The target is an excisionase-family DNA binding domain-containing protein from Pseudonocardiaceae.

Target sequence: MQFEPNRMYRVKAVAEALDVSVATIYRAIEAGKLNAFKIGTGKGALRIPGGAIPAYLEECAHAAALVHGGER

Starting antibody Fv, numbered sequentially along its heavy (H:) and light (L:) chains: VH: QVQLVQSGAEVKKPGASVKVSCKGSGYKLKQDLIHWVRQAPGQRLEWIGEIMPILVKPKYNQKFKGRVTLTVDISASTAYMELSSLRSEDTAVYYCARIPLPLPPIVESEIWGQGTLVTVSS VL: DVVMTQSPLSLPVTPGEPASISCRSSQSVLNNKGNNYFNWYLQKPGQSPQLLIYGASNRASGVPDRFSGSGSGTDFTLKISRVEAEDVGVYYCMQQLEFPYTFGQGTKVEIK

All structures and binding changes described here were computed, not measured.

## Step 1: H:V107Y + H:S109W

The H:V107Y + H:S109W variant's predicted affinity stayed about level with the starting design's. In CDR-H3, valine had only brushed target R72, and serine had no steady partner. Tyrosine settled against R72 and tryptophan against target V67, G69 and G70, but the extra contact brought no clear benefit. The starting design remained the template, the best design so far.

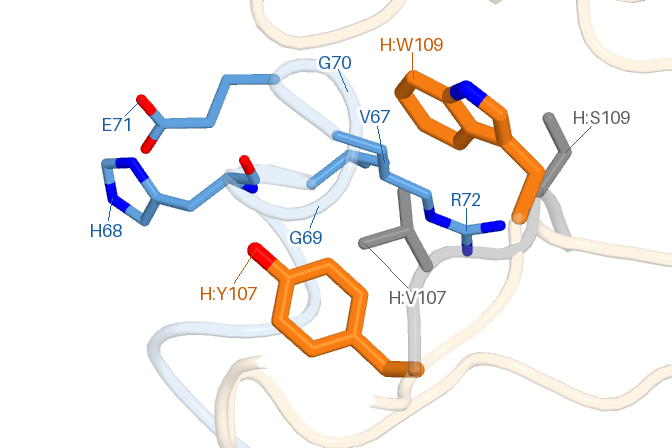
H:V107Y + H:S109W near target V67 through R72, with old side chains gray, new ones orange and target residues blue. Here and below, any dashes link polar atoms that lie close in one sampled model; the text counts only contacts that most of the models share.

## Step 2: H:I106G + L:Q96Y

Modeling suggested that H:I106G + L:Q96Y loosened binding relative to the template. Isoleucine had grazed target G70 and E71, while glutamine rested on target A65. The variant could not be placed reliably and was dropped. A floppier CDR-H3 or crowding at A65 might have been responsible.

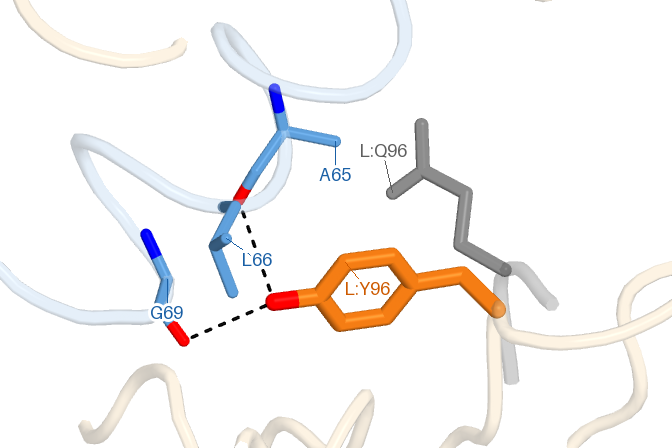
L:Q96Y beside target A65, L66 and G69.

## Step 3: H:M52Y

With H:M52Y introduced, the predicted verdict was impaired binding. This CDR-H2 methionine had lain against target L57 and E58, and the tyrosine variant had no dependable pose. A rigid ring may have fitted that helical surface less well than a flexible chain. Methionine stayed.

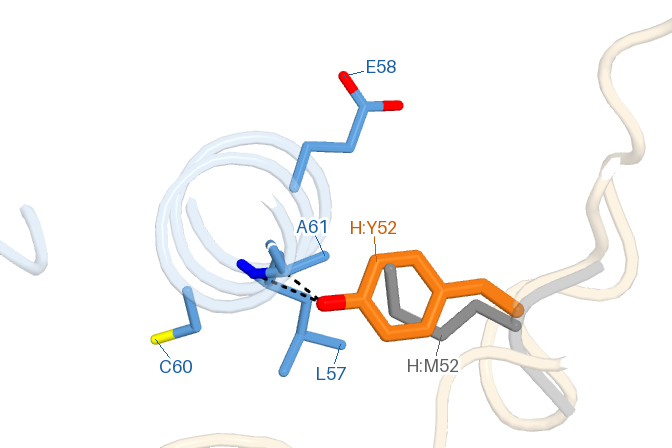
H:M52Y with target L57, E58, C60 and A61.

## Step 4: L:N39D

When L:N39D was applied, computed binding stayed essentially flat. Asparagine had just reached target A65, whereas aspartate leaned on target H68 and hydrogen-bonded to it. The cost of partly burying a charge may have offset that bond. The template was unchanged.

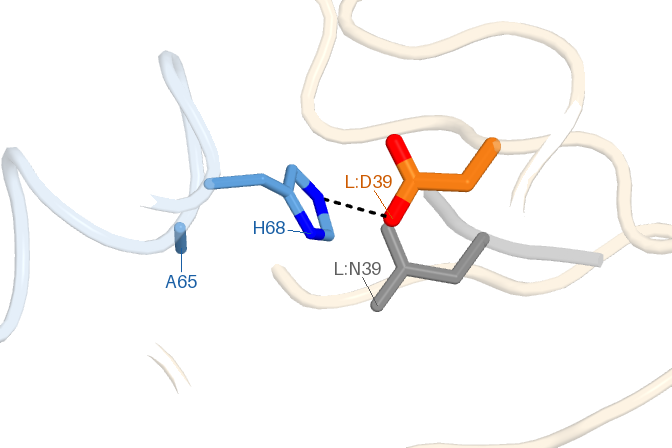
L:N39D near target A65 and H68.

## Step 5: H:L55R + L:Q96L

H:L55R + L:Q96L was expected to weaken the complex and was not kept. H:L55 had nestled against target P54 and L57, and L:Q96 against target A65. The variant's placement was uncertain. One replacement put charge at a hydrophobic contact and the other removed a polar group, so either could have contributed.

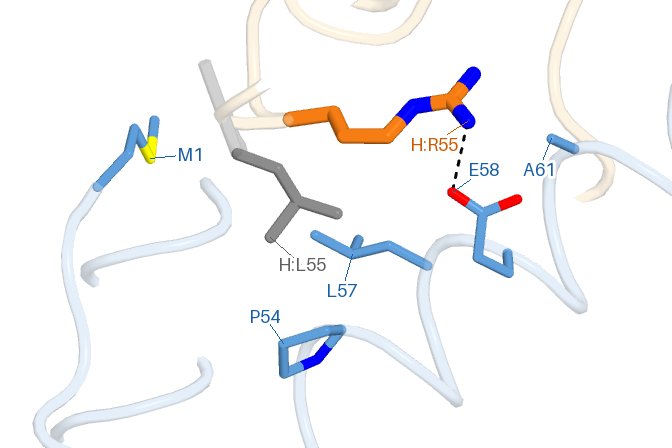
H:L55R among target M1, P54, L57, E58 and A61.

## Step 6: H:P104Q

The H:P104Q variant's predicted affinity rose above the template's. Proline had pressed against target T24, while glutamine only skimmed target V20, S21 and T24. The gains appeared farther along CDR-H3: H:V107 met target V67 and formed a backbone hydrogen bond with G70, and H:E110 met target H68. Removing proline's constraint plausibly let the loop settle differently. This became the template.

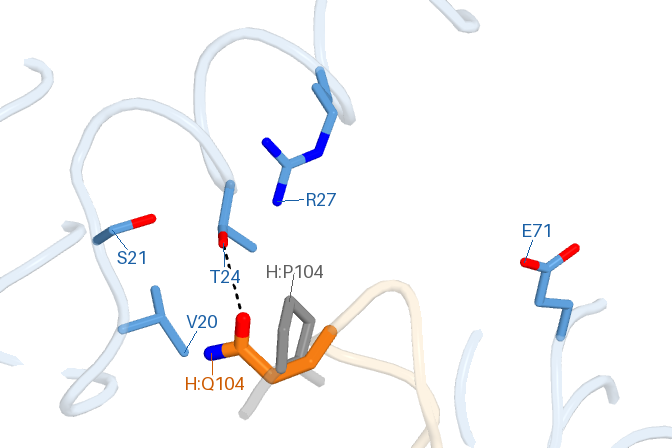
H:P104Q near target V20, S21, T24 and R27.

## Step 7: H:L55F + L:N35K

Modeling suggested that H:L55F + L:N35K loosened binding greatly. Leucine had covered target P54 and L57, and asparagine had touched target L66. No trustworthy arrangement emerged for the variant. A bulkier ring or a charge beside L66 could each have fitted poorly, but their effects were not separated. Neither was carried forward.

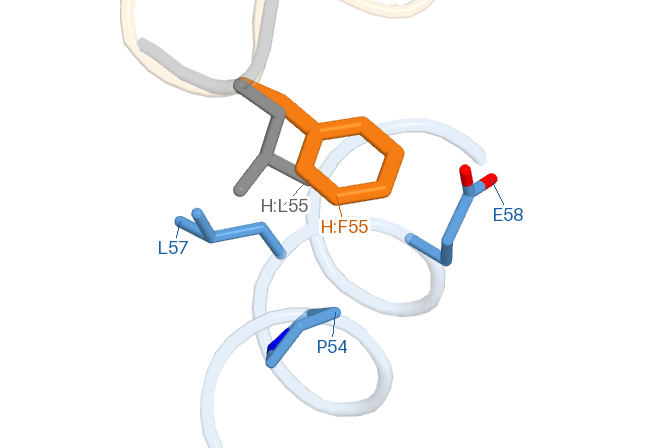
H:L55F beside target P54, L57 and E58.

## Step 8: H:Q104T + H:S109Y

For H:Q104T + H:S109Y, the computed verdict was little change, and the template stood. Threonine, like glutamine, made only glancing contact with target V20 and T24. Tyrosine traded serine's faint touch on target G69 for one on H68.

H:V107 gained contact with G69, but the contacts acquired in step 6 disappeared. That hinted that being free of proline at H:104 mattered more than those particular interactions.

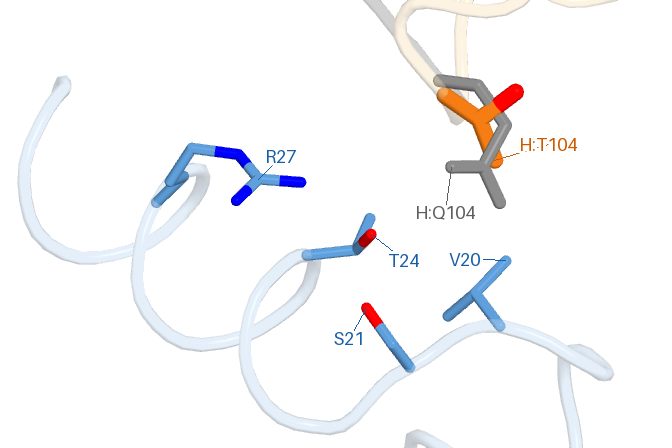
H:Q104T with target V20, S21, T24 and R27.

## Step 9: H:Q104P + L:Y54N

With H:Q104P + L:Y54N applied, predicted binding went down. Proline regained target T24, while H:V107 and H:E110 lost their step 6 contacts. The framework tyrosine had spanned target L66, V67 and H68. Asparagine kept L66 and H68 and hydrogen-bonded to the backbone of A65 and L66, but gave up V67.

Because the pair also undid an earlier gain, asparagine's own effect was unclear. Both replacements were discarded.

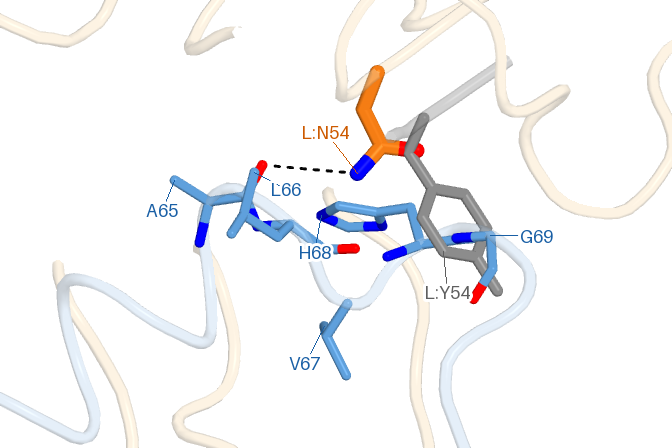
L:Y54N alongside target A65 through G69.

## Step 10: L:N35I

L:N35I was expected to weaken the complex. Both side chains sat against target L66, so the contacts did not explain the loss. Offering that leucine a hydrophobic partner was not enough, and the template kept asparagine.

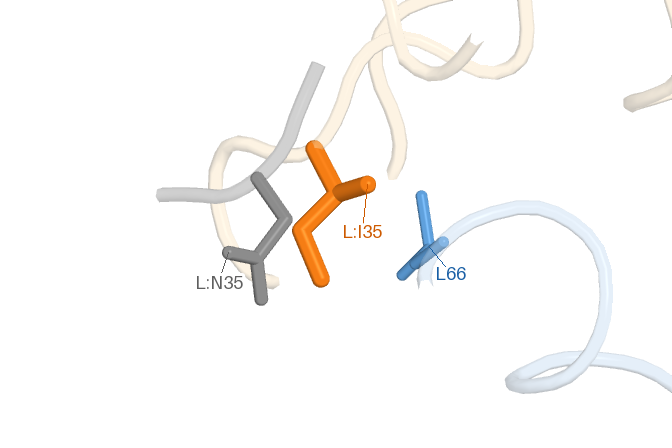
L:N35I next to target L66.

## Step 11: H:P53V

The H:P53V variant's predicted affinity climbed above the template's. Neither residue made steady contact with the target, although H:K30 gained packing against target D19. Position H:53 lies between the contact residues H:M52 and H:I54, so valine may have helped indirectly by adjusting CDR-H2 and its surroundings. The variant became the template.

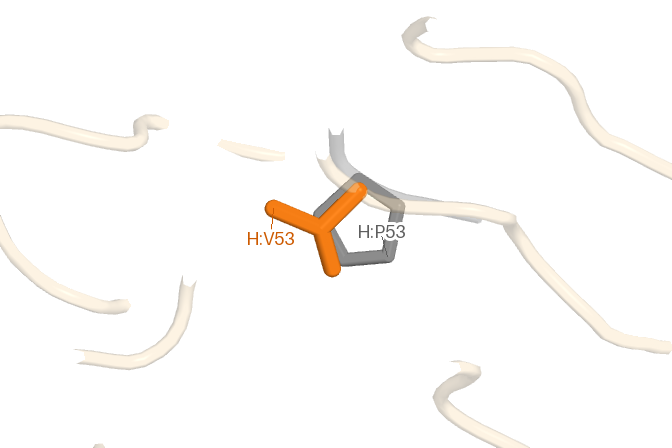
H:P53V, with no target residue close enough to draw.

## Step 12: H:L55R

Modeling suggested that H:L55R alone loosened binding sharply. Leucine had fitted against target P54 and L57, whereas the arginine variant could not be positioned with confidence. This isolated a replacement from step 5 and supported the inference that the nonpolar patch accommodates a long, charged side chain poorly. Leucine was retained.

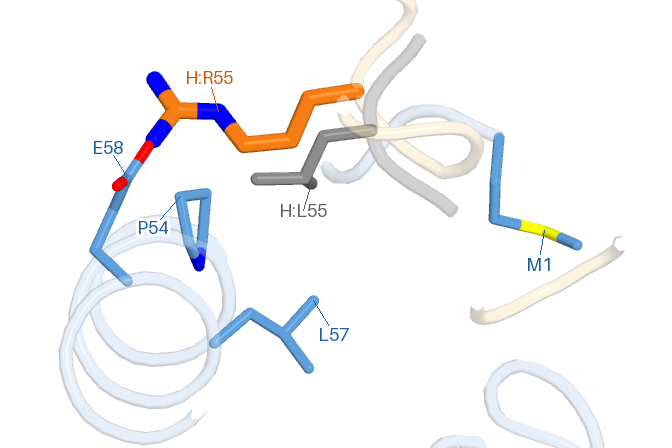
H:L55R laid onto the earlier design's pose, near target M1, P54, L57 and E58.

## Step 13: H:S109P + L:E98Q

With H:S109P + L:E98Q introduced, the predicted verdict was improvement. Serine had lightly touched target H68 and G69, while proline sat snugly against G69. Neither residue at L:98 had a steady target partner. Proline may have steadied this end of CDR-H3, or removing a negative charge may have helped at a distance. Neither was tested alone, and both entered the template.

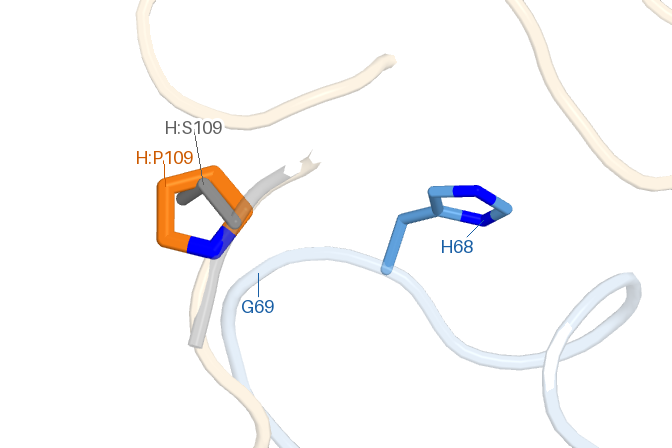
H:S109P beside target H68 and G69.

## Step 14: L:S61Y

When L:S61Y was applied, computed binding stayed roughly flat. Serine's marginal contact with target G69 became a backbone-to-backbone hydrogen bond. Meanwhile, H:V107 and H:E108 lost backbone bonds to target G70 and G69, respectively, and H:P109 lost its packing against G69. The gain and losses apparently cancelled, and the template kept serine.

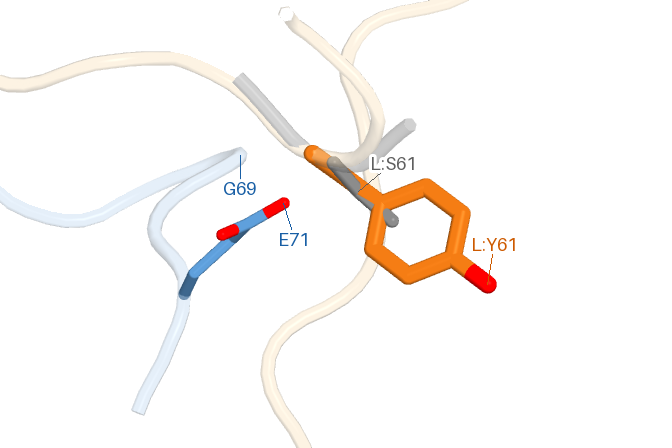
L:S61Y near target G69 and E71.

## Step 15: H:K30R + H:P105A

H:K30R + H:P105A was expected to weaken the complex. Arginine preserved lysine's hydrogen bond to the target A17 backbone but lost the packing against D19. Proline had grazed target R27 and R72, and alanine reached only R72. Either the lost contact or a looser loop could have mattered. The pair was set aside.

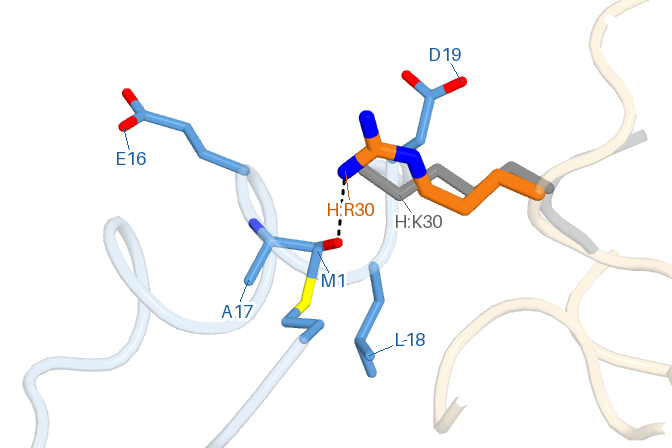
H:K30R with target M1 and E16 through D19.

## Step 16: H:I106L

The H:I106L variant's predicted affinity stayed about level with the template's. Isoleucine had brushed target G70, whereas leucine lay against target E71. H:P109 also lost its packing against target G69, suggesting an even trade. The replacement was not adopted.

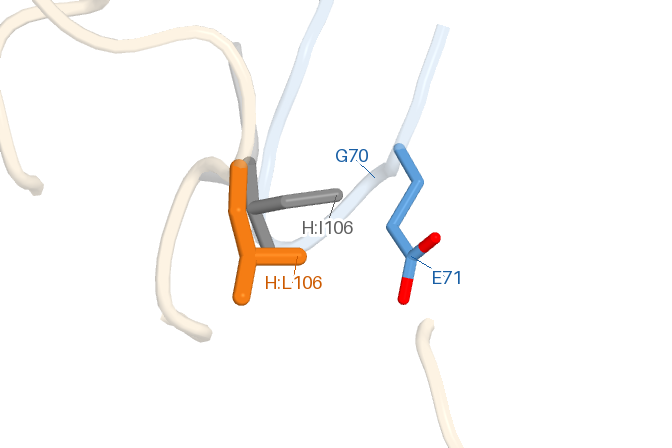
H:I106L beside target G70 and E71.

## What this target wants

The best design came from step 13 and carried H:P53V + H:P104Q + H:S109P + L:E98Q. Its predicted binding was far better than the starting design's, with moderate confidence in the modeled interface.

Final sequence: VH: QVQLVQSGAEVKKPGASVKVSCKGSGYKLKQDLIHWVRQAPGQRLEWIGEIMVILVKPKYNQKFKGRVTLTVDISASTAYMELSSLRSEDTAVYYCARIPLPLQPIVEPEIWGQGTLVTVSS VL: DVVMTQSPLSLPVTPGEPASISCRSSQSVLNNKGNNYFNWYLQKPGQSPQLLIYGASNRASGVPDRFSGSGSGTDFTLKISRVEAEDVGVYYCMQQLQFPYTFGQGTKVEIK

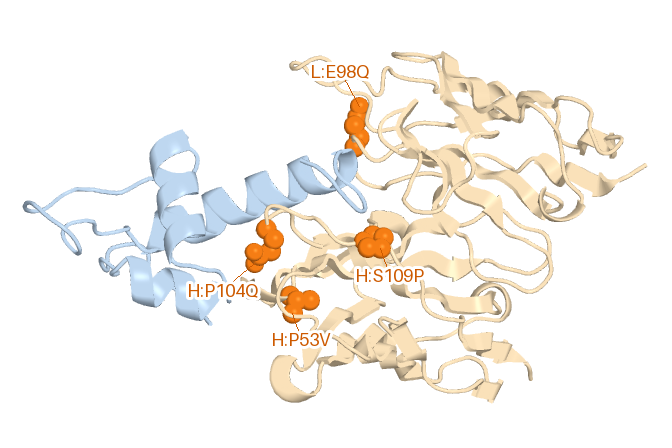
The final complex, with the target pale blue, the binder pale orange and side chains that differ from the start as orange spheres.

The predictions favored a hydrophobic core: H:M52, H:I54 and H:L55 around target L57, with H:I99, H:L101, H:P102 and H:L103 along target Y56, C60, A61 and A64. Polar residues bordered it. H:K57 and H:K59 formed salt bridges with target E58, while H:K30 and H:Q31 hydrogen-bonded to the target backbone at A17 through D19. Aromatic L:Y37 and L:Y54 and the amides L:N35 and L:Q96 covered target A65 through H68.

The predicted gains came with that core intact, probably in part through loop shape. They favored valine at H:53, glutamine over proline at H:104, and H:P109 together with L:Q98. In the final model, H:V107 through H:E110 followed target V67 through G70, partly through backbone hydrogen bonds.

The predictions argued against arginine at H:55, tyrosine at H:52 and isoleucine at L:35, each unfavorable alone, and strongly against H:L55F + L:N35K as a pair. Simply adding aromatic bulk beside the target's C-terminal tail brought no predicted advantage.